# Designing a minibinder against an organic solvent tolerance-like domain

The surface this binder covers is built mostly from beta strands and their connecting loops. It offers backbone for an incoming strand to pair with, alongside a mix of hydrophobic and charged side chains. It belongs to a bacterial protein, the organic solvent tolerance-like N-terminal domain-containing protein.

Target sequence: MFKFLLTLISLVFSLTPSFAEGIKIDAKSFKAYGENKVSYTGNVKVTIGSRGELTCDVLTVYLNDKGDVKKVSANGHVRYSDETYTIVGKMAEYDPINSLVIFTGNVVVKTESGILKGDKAFFNLKTKRFEMFSNEKVRTVFKIQEKVNGEEKASTG

Starting binder: DEDYGYYVLYLDGNKFILFPLKSKEAAEEEKEELKEESDGKDSKVVIAKRDEVPEAIIELLEEIEEQ

Modelled complex:
């Protein structure tokens, strides 16, 4: 009975994740590969309840035999945003068991205080824990102050 | 219904963590765990209130650049 709300939201695309909140996937095309894998291609946009939005070129949803989401993989120009973060990278993966989102590939995180750059970022959707890692060095590209002229300075380095 | 008033921020040369917590006591406990997990690396850990987080991030990153 608890699947009723999720089913209503996912009817347009016939399959959708069990995030327990409203999930909407918009894309140019949709293709099912048997019963365990669904691919969305072309200007993919995932709306995640009231929390956030993810866009990418290709989204692949892996399902178990019960139709529950086992893994979600986003590939190509991946961008996630919510009220706290904007995160971009080459790829992202969602693990619903651990409520974990992982971004990889030239990861850039924009926060209210600036921009962080690294190789991987981990975001836990339950605890809101954020972690960024780099093989070299996690660093900031300082964000320009928007209110005061003359304080608007982008890093050249 | 969750009220996250406190944040733990951690930075070493390779890793940055931002972790919201509901109480100062939880934040202190997490801070101690992160210090133990730093594995002897030169690291910084601070606790900040929600509205202090932007400034805390900047200060934390500036301290690391001093090396």
């Amino acid at each position: 009975m608890f699947k009723f709300l999720l089913t209503l939201i996912s009817l347009v695309f016939s399959l959708t994740p069990s995030f327990a909140e409203g999930i909407k996937i918009d894309a140019k095309s949709f293709k099912a590969y048997g019963e365990n894998k669904v691919s969305y291609t072309g200007n993919v946009k995932v709306t995640i309840g009231s929390r956030g939005e993810l866009t990418c070129d290709v989204l692949t949803v892996y399902l178990n035999d019960k139709g529950d989401v086992k893994k979600v993989s986003a590939n190509g120009h991946v961008r996630y945003s919510d009220e706290t973060y904007t995160i971009v990278g080459k790829m992202a993966e969602y693990d619903p068991i651990n409520s974990l989102v992982i971004f990889t590939g030239n990861v850039v995180v924009k926060t209210e205080s600036g921009i962080l750059k690294g190789d991987k970022a981990f975001f836990n959707l339950k605890t809101k824990r954020f972690e960024m890692f780099s093989n070299e060095k996690v660093r900031t590209v300082f964000k320009i102050q928007e209110k005061v002229n003359g304080e608007e300075k982008a890093s050249t380095g | 219904d969750e009220d996250y008033g406190y944040y733990v921020l951690y930075l070493d040369g390779n890793k940055f963590i931002l972790f919201p917590l509901k109480s100062k006591e939880a934040a202190e406990e997490e801070k101690e765990e992160l210090k133990e997990e730093s594995d002897g690396k030169d690291s910084k850990v601070v606790i900040a209130k929600r509205d202090e987080v932007p400034e805390a991030i900047i200060e934390l990153l500036e301290e690391i650049e001093e090396q």

The 67-residue binder lays its second strand along target residues 128 to 134 and rests its second helix nearby. Each round makes substitutions in the best design so far and is judged against it. All structures and changes in binding here come from computation, not experiment.

Round 1. In the binder's pairing strand, K15 touches target E131, F16 touches L116 and F130, and I17 touches R129 and E131. What do K15→I, F16→W and I17→L do? Result: The trio is computed to be strongly unfavorable, with no reliable binding pose. Tryptophan's bulk or the lost positive charge could be responsible.

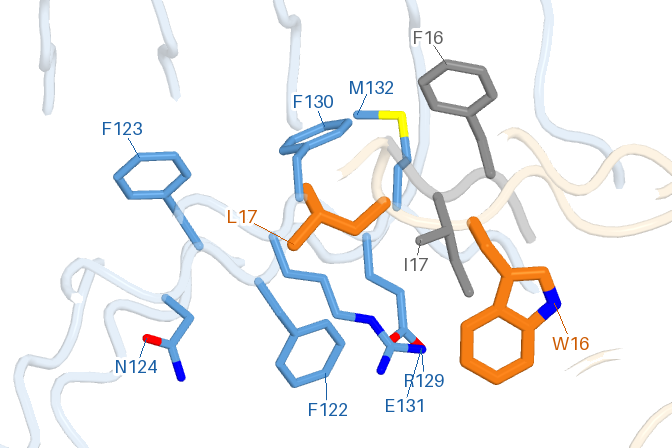
F16→W and I17→L are overlaid on the earlier pose near target R129 to M132, with old side chains gray, new ones orange and target residues blue. Each close-up shows one of several predicted models, with close polar atoms joined by dashes; some don't hold up in repeat predictions, and the text doesn't count them.

Round 2. Binder K15 and I17 both meet target E131, while L34 grazes target R129. How do K15→E, I17→M and L34→V fare? Result: They are computed to be strongly unfavorable, and the binder cannot be placed with confidence. Glutamate at 15 may repel target E131.

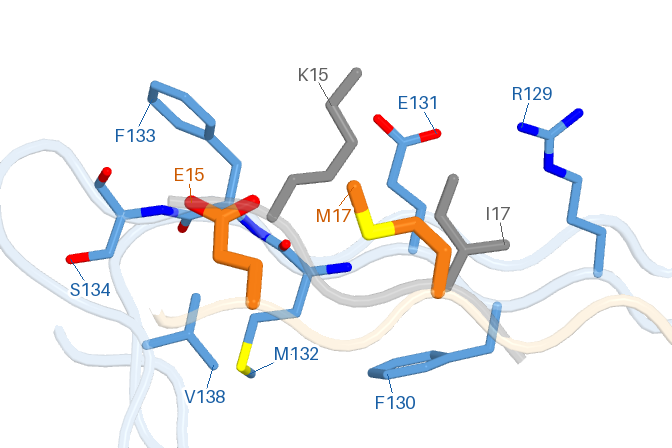
K15→E and I17→M are overlaid on the earlier pose near target R129, E131 and F133.

Round 3. Binder L18 pairs its backbone with target F130, and F19 rests on target T127 and R129. What follows from L18→P and F19→E? Result: The computed effect is strongly unfavorable, leaving no dependable pose. Proline lacks an amide hydrogen, so it probably disrupts strand pairing, though the glutamate's effect cannot be separated.

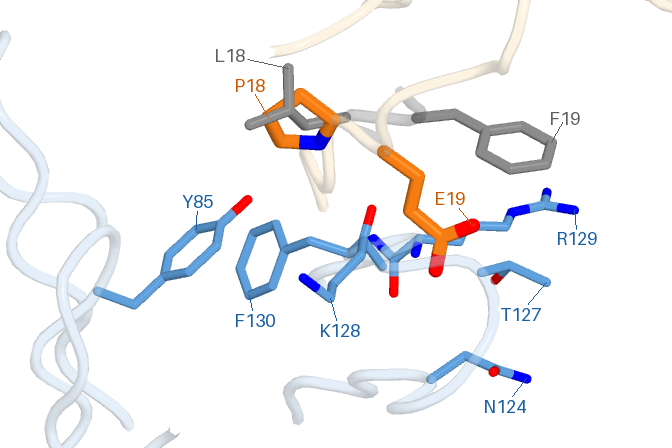
L18→P and F19→E are overlaid on the earlier pose near target Y85, R129 and F130.

Round 4. Binder K15 contacts target E131, E30 brushes target R129, and L61 lies against target T140. What about K15→L, E30→K and L61→R? Result: This set is computed to be strongly unfavorable, with no convincing placement. Lysine near the target's arginine and a charge replacing a packed leucine are both plausible costs.

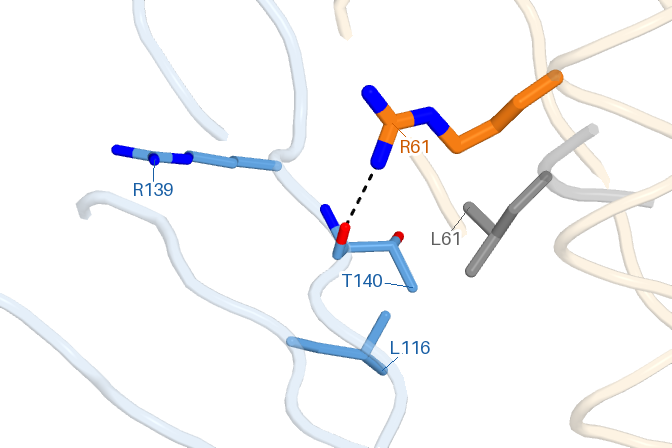
L61→R is shown with target L116, R139 and T140.

Round 5. Binder F19 covers target T127 and R129, and L34 just reaches the latter. What happens with F19→K and L34→F? Result: The pair is computed to be unfavorable, and the pose becomes uncertain. Repulsion between the new lysine and target R129 may contribute.

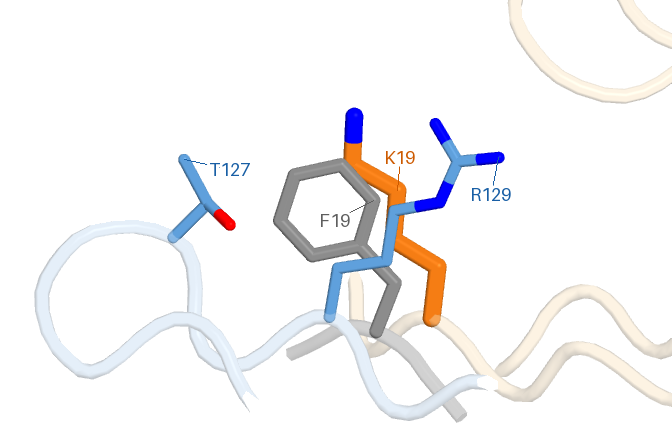
F19→K is shown with target T127 and R129.

Round 6. Binder K15 lies against target E131, while S23 sits in a loop without steady target contact. What do K15→R and S23→T do? Result: They are computed to be strongly favorable and are carried forward. R15 forms a salt bridge with target E131 and touches F133, despite the like charge of R129 nearby. Binder Y4, I57 and I58 also gain contacts. Arginine's broad, charged tip is the likelier cause, although it is not tested alone.

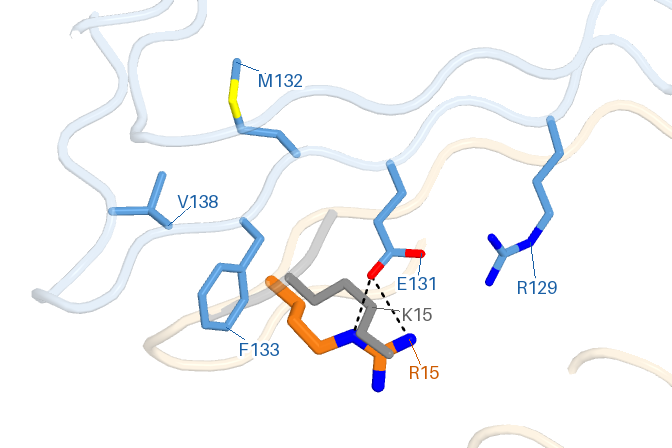
K15→R is shown with target R129, E131 and F133.

Round 7. Binder R15 now bridges to target E131, and I17 lies across target R129 and E131. How do R15→E and I17→Q fare? Result: The change is computed to be strongly unfavorable, with no trustworthy pose. It likely turns attraction into repulsion while removing hydrophobic packing.

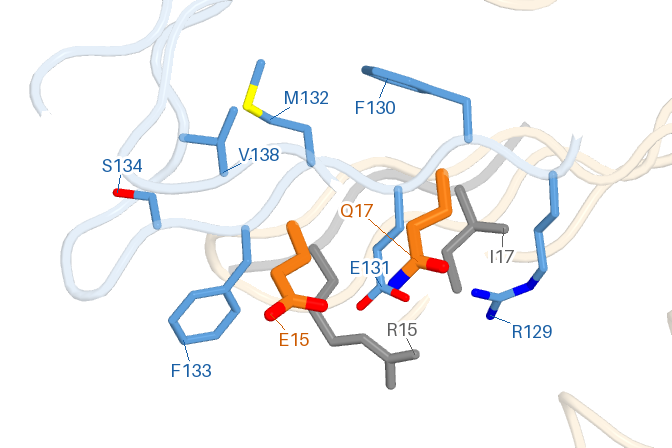
R15→E and I17→Q are overlaid on the earlier pose near target R129, E131 and F133.

Round 8. Binder L18 sits against target F130, and P20 against target K128. What comes of L18→R and P20→D? Result: Together they are computed to be strongly unfavorable, and no clear pose emerges. Aspartate might suit a neighboring lysine, but arginine probably fits poorly in the hydrophobic spot by target F130.

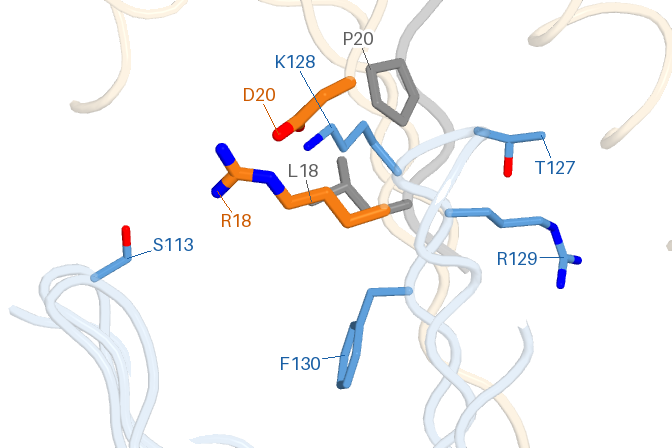
L18→R and P20→D are shown with target K128, R129 and F130.

Round 9. Binder N14 touches target F133 and hydrogen bonds to the S134 backbone, while binder E62 has no steady partner. What about N14→K and E62→M? Result: The computed outcome is unfavorable. K14 keeps the backbone pairing, but its side-chain bond goes to target N135. M62 reaches target F142, and binder I58 loses target I144. The shorter asparagine may fit this loop better.

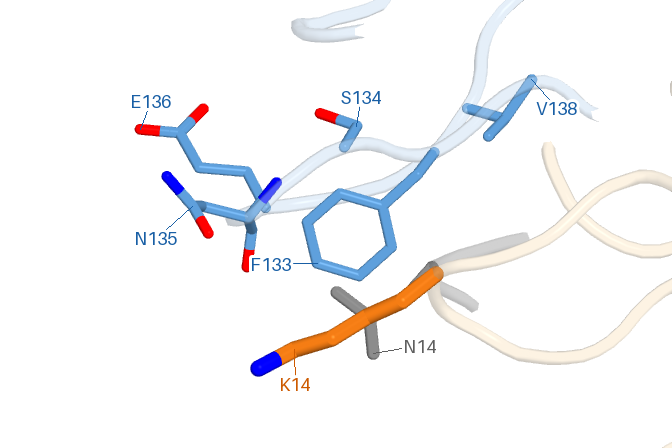
N14→K is shown with target F133, S134 and N135.

Round 10. Binder N14 bonds to target S134, whereas A48 and L60 make no lasting target contact. What if N14→K comes with A48→V and L60→F? Result: This too is computed to be unfavorable. The pose shifts, position 14 loses its side-chain hydrogen bond, and binder I58 again leaves target I144. The shared lysine is a suspect, though neither round isolates it.

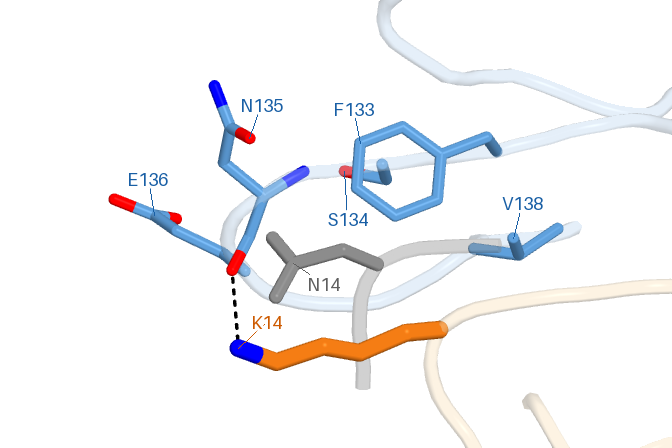
N14→K is shown with target F133 to E136 and V138.

Round 11. Binder F16 nestles against target L116 and F130, and I17 against target R129 and E131. What do F16→Y and I17→M do? Result: These modest substitutions are computed to be strongly unfavorable, with no reliable placement. A hydroxyl may be unwelcome in the hydrophobic patch, and methionine favors strands less than isoleucine does.

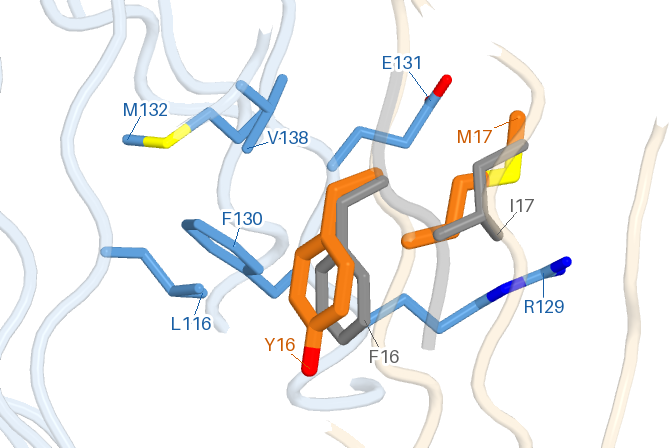
F16→Y and I17→M are shown with target L116 and R129 to M132.

Round 12. Binder L11 has no steady target contact, and I58 touches target F142 and I144. How do L11→Y and I58→E fare? Result: The pair is computed to be favorable and joins the best design so far. In a shifted pose, Y11 lies against target V138 and hydrogen bonds to its backbone, while E58 retains target F142. Tyrosine's reach and hydroxyl plausibly outweigh the lost contact.

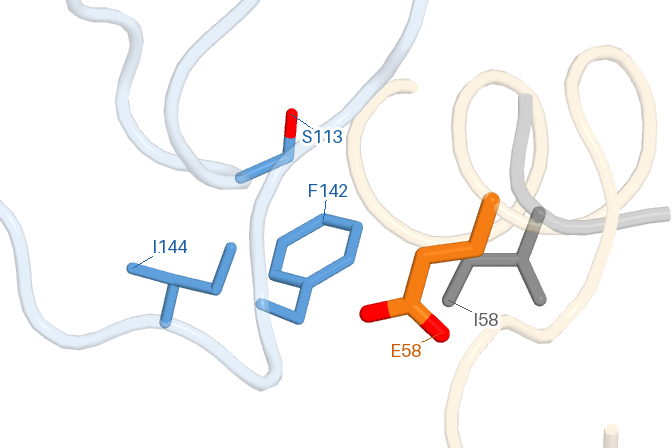
I58→E is shown with target S113, F142 and I144.

Round 13. Binder L18 pairs with target F130, F19 touches target T127 and R129, and V45 has no steady partner. What follows from L18→I, F19→E and V45→A? Result: All three are kept, as the set is computed to be favorable. I18 preserves the pairing, and E19 forms a salt bridge with target R129. Binder R50 gains a salt bridge to target E112, and P54 a hydrogen bond to target S113. Charge matching likely helps, which points to proline as the problem in round 3.

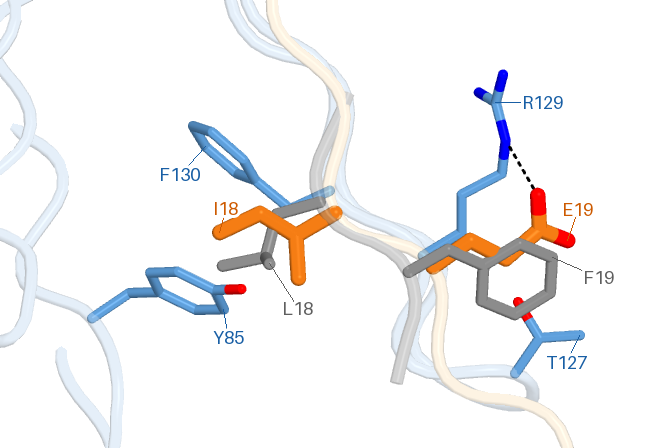
L18→I and F19→E are shown with target Y85, T127, R129 and F130.

Round 14. Binder D1 skims target R51, and R15 bridges to target E131. What happens with D1→T and R15→I? Result: They are computed to be strongly unfavorable. I15 still touches target E131 but cannot pair with its charge, and binder R50 loses its bridge too. With position 1 so peripheral, removing the arginine is the likely cause.

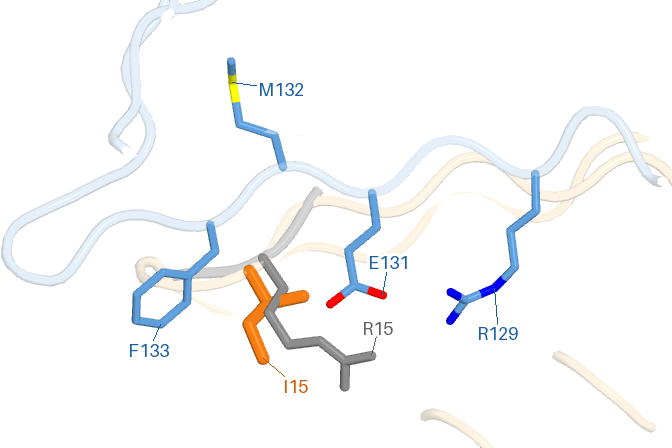
R15→I is shown with target R129, E131 and F133.

Round 15. Binder I18 rests on target F130, and E65 lightly touches target T140. What about I18→L and E65→R? Result: The computed effect is unfavorable. R65 settles against target T140, but L18 keeps only its backbone bond to F130, and binder R50 and P54 lose contacts with target E112 and S113. Beta-branched isoleucine may seat the strand better, though the charge reversal could also matter.

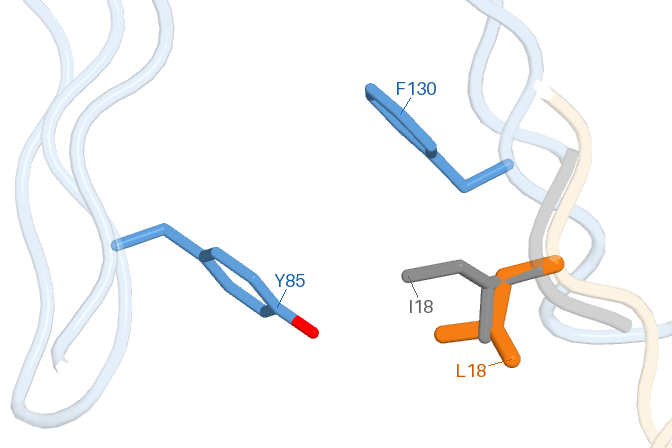
I18→L is shown with target Y85 and F130.

Round 16. On the binder's second helix, V53 grazes target E112, P54 contacts E112 and S113, and I57 touches S113. What do V53→F, P54→A and I57→L do? Result: The trio is computed to be favorable and is carried forward. F53 reaches target T84, A54 keeps the backbone bond to S113, and L57 spans T111 and S113. Binder F16 and L61 gain contacts too. Broader packing seems to outweigh the loss of binder R50's salt bridge.

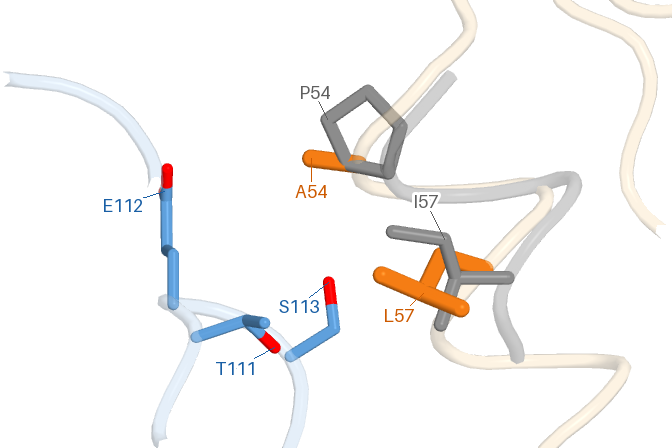
P54→A and I57→L are shown with target T111, E112 and S113.

Round 17. Binder E19 bridges to target R129, and I64 lies on target T140. How do E19→R and I64→L fare? Result: This pair is computed to be unfavorable. L64 keeps its contact, but R19 puts a positive charge beside target R129, and binder F16 and F53 lose packing. Repulsion is the likely reason, consistent with round 5.

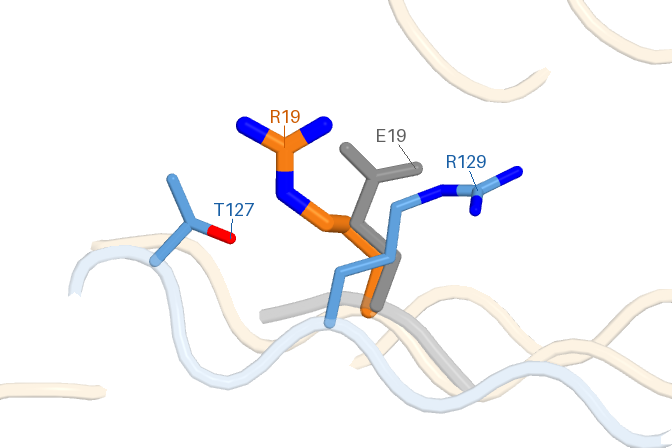
E19→R is shown with target T127 and R129.

Round 18. Binder I17 covers target R129 and E131, E30 brushes R129, and L57 meets target T111 and S113. What comes of I17→E, E30→A and L57→G? Result: The combination is computed to be strongly unfavorable, without a dependable pose. Glutamate may repel target E131, while glycine removes a packing side chain and tends to weaken helices.

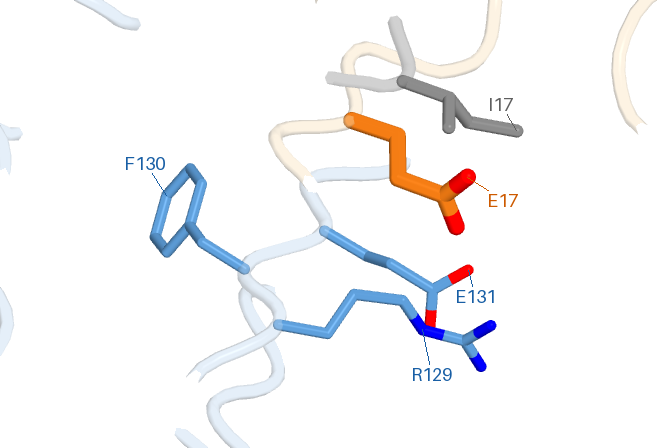
I17→E is shown with target R129, F130 and E131.

Round 19. Binder I17 and E19 both engage target R129, and I64 touches target T140. What happens with I17→Y, E19→W and I64→Y? Result: The aromatic set is computed to be strongly unfavorable. Y17 touches target E131 and F133, W19 hydrogen bonds to E131, and binder E30 gains a bridge to target R129. However, the salt bridges from binder positions 15 and 19 vanish, and Y64 has no steady contact. The gains apparently cannot cover those losses.

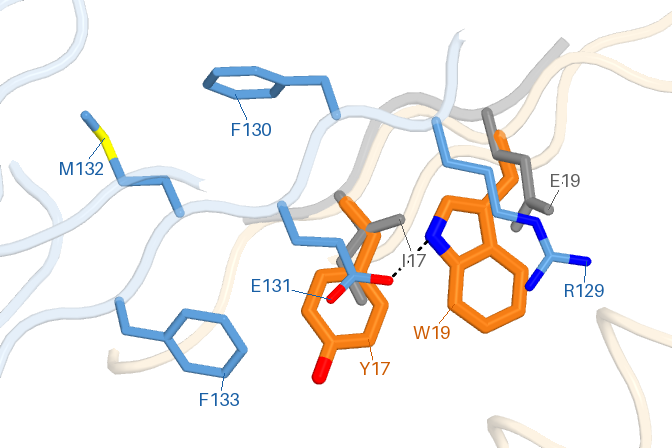
I17→Y and E19→W are shown with target R129 to F133.

The best design overall comes from round 16 and combines L11→Y, K15→R, L18→I, F19→E, S23→T, V45→A, V53→F, P54→A, I57→L and I58→E. Relative to the start, this set is computed to be strongly favorable, and the interface is predicted with confidence.

Final binder: DEDYGYYVLYYDGNRFIIEPLKTKEAAEEEKEELKEESDGKDSKAVIAKRDEFAEALEELLEEIEEQ

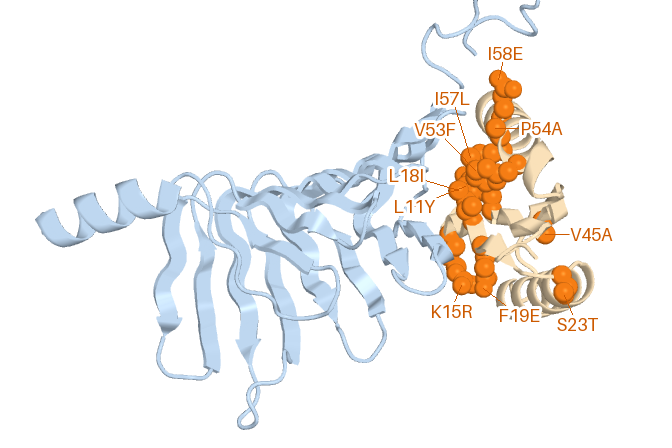
The final complex shows the target in pale blue and the binder in pale orange, with side chains that differ from the start as orange spheres.

What does this target want from a binder? The predictions favor an intact strand and adjoining loop that pair with the backbone of target F130, M132, S134 and V138. On one face of that strand, they favor hydrophobic side chains, with F16 against target L116, V138 and T140, and I18 against target Y85 and F130. On the other, they favor I17 flanked by complementary charges: R15 for target E131 and E19 for target R129. Nearby, binder Y11 and N14 supply side chains that hydrogen bond to the target backbone.

Along the helix, the predictions favor hydrophobic packing from F53, L57, L61 and I64 against target T84, T111, S113 and T140. Binder glutamates at 58, 62 and 65 are accommodated beside target F142.

Because substitutions always come in groups, preferences at single positions remain inferences. With that caution, the predictions argue against acidic or hydrophobic residues at binder position 15, positive charge at 19, proline or arginine at 18, larger aromatics at 16 and lysine at 14. They also discourage replacing I17, or trading the helix's packed leucines for glycine or arginine.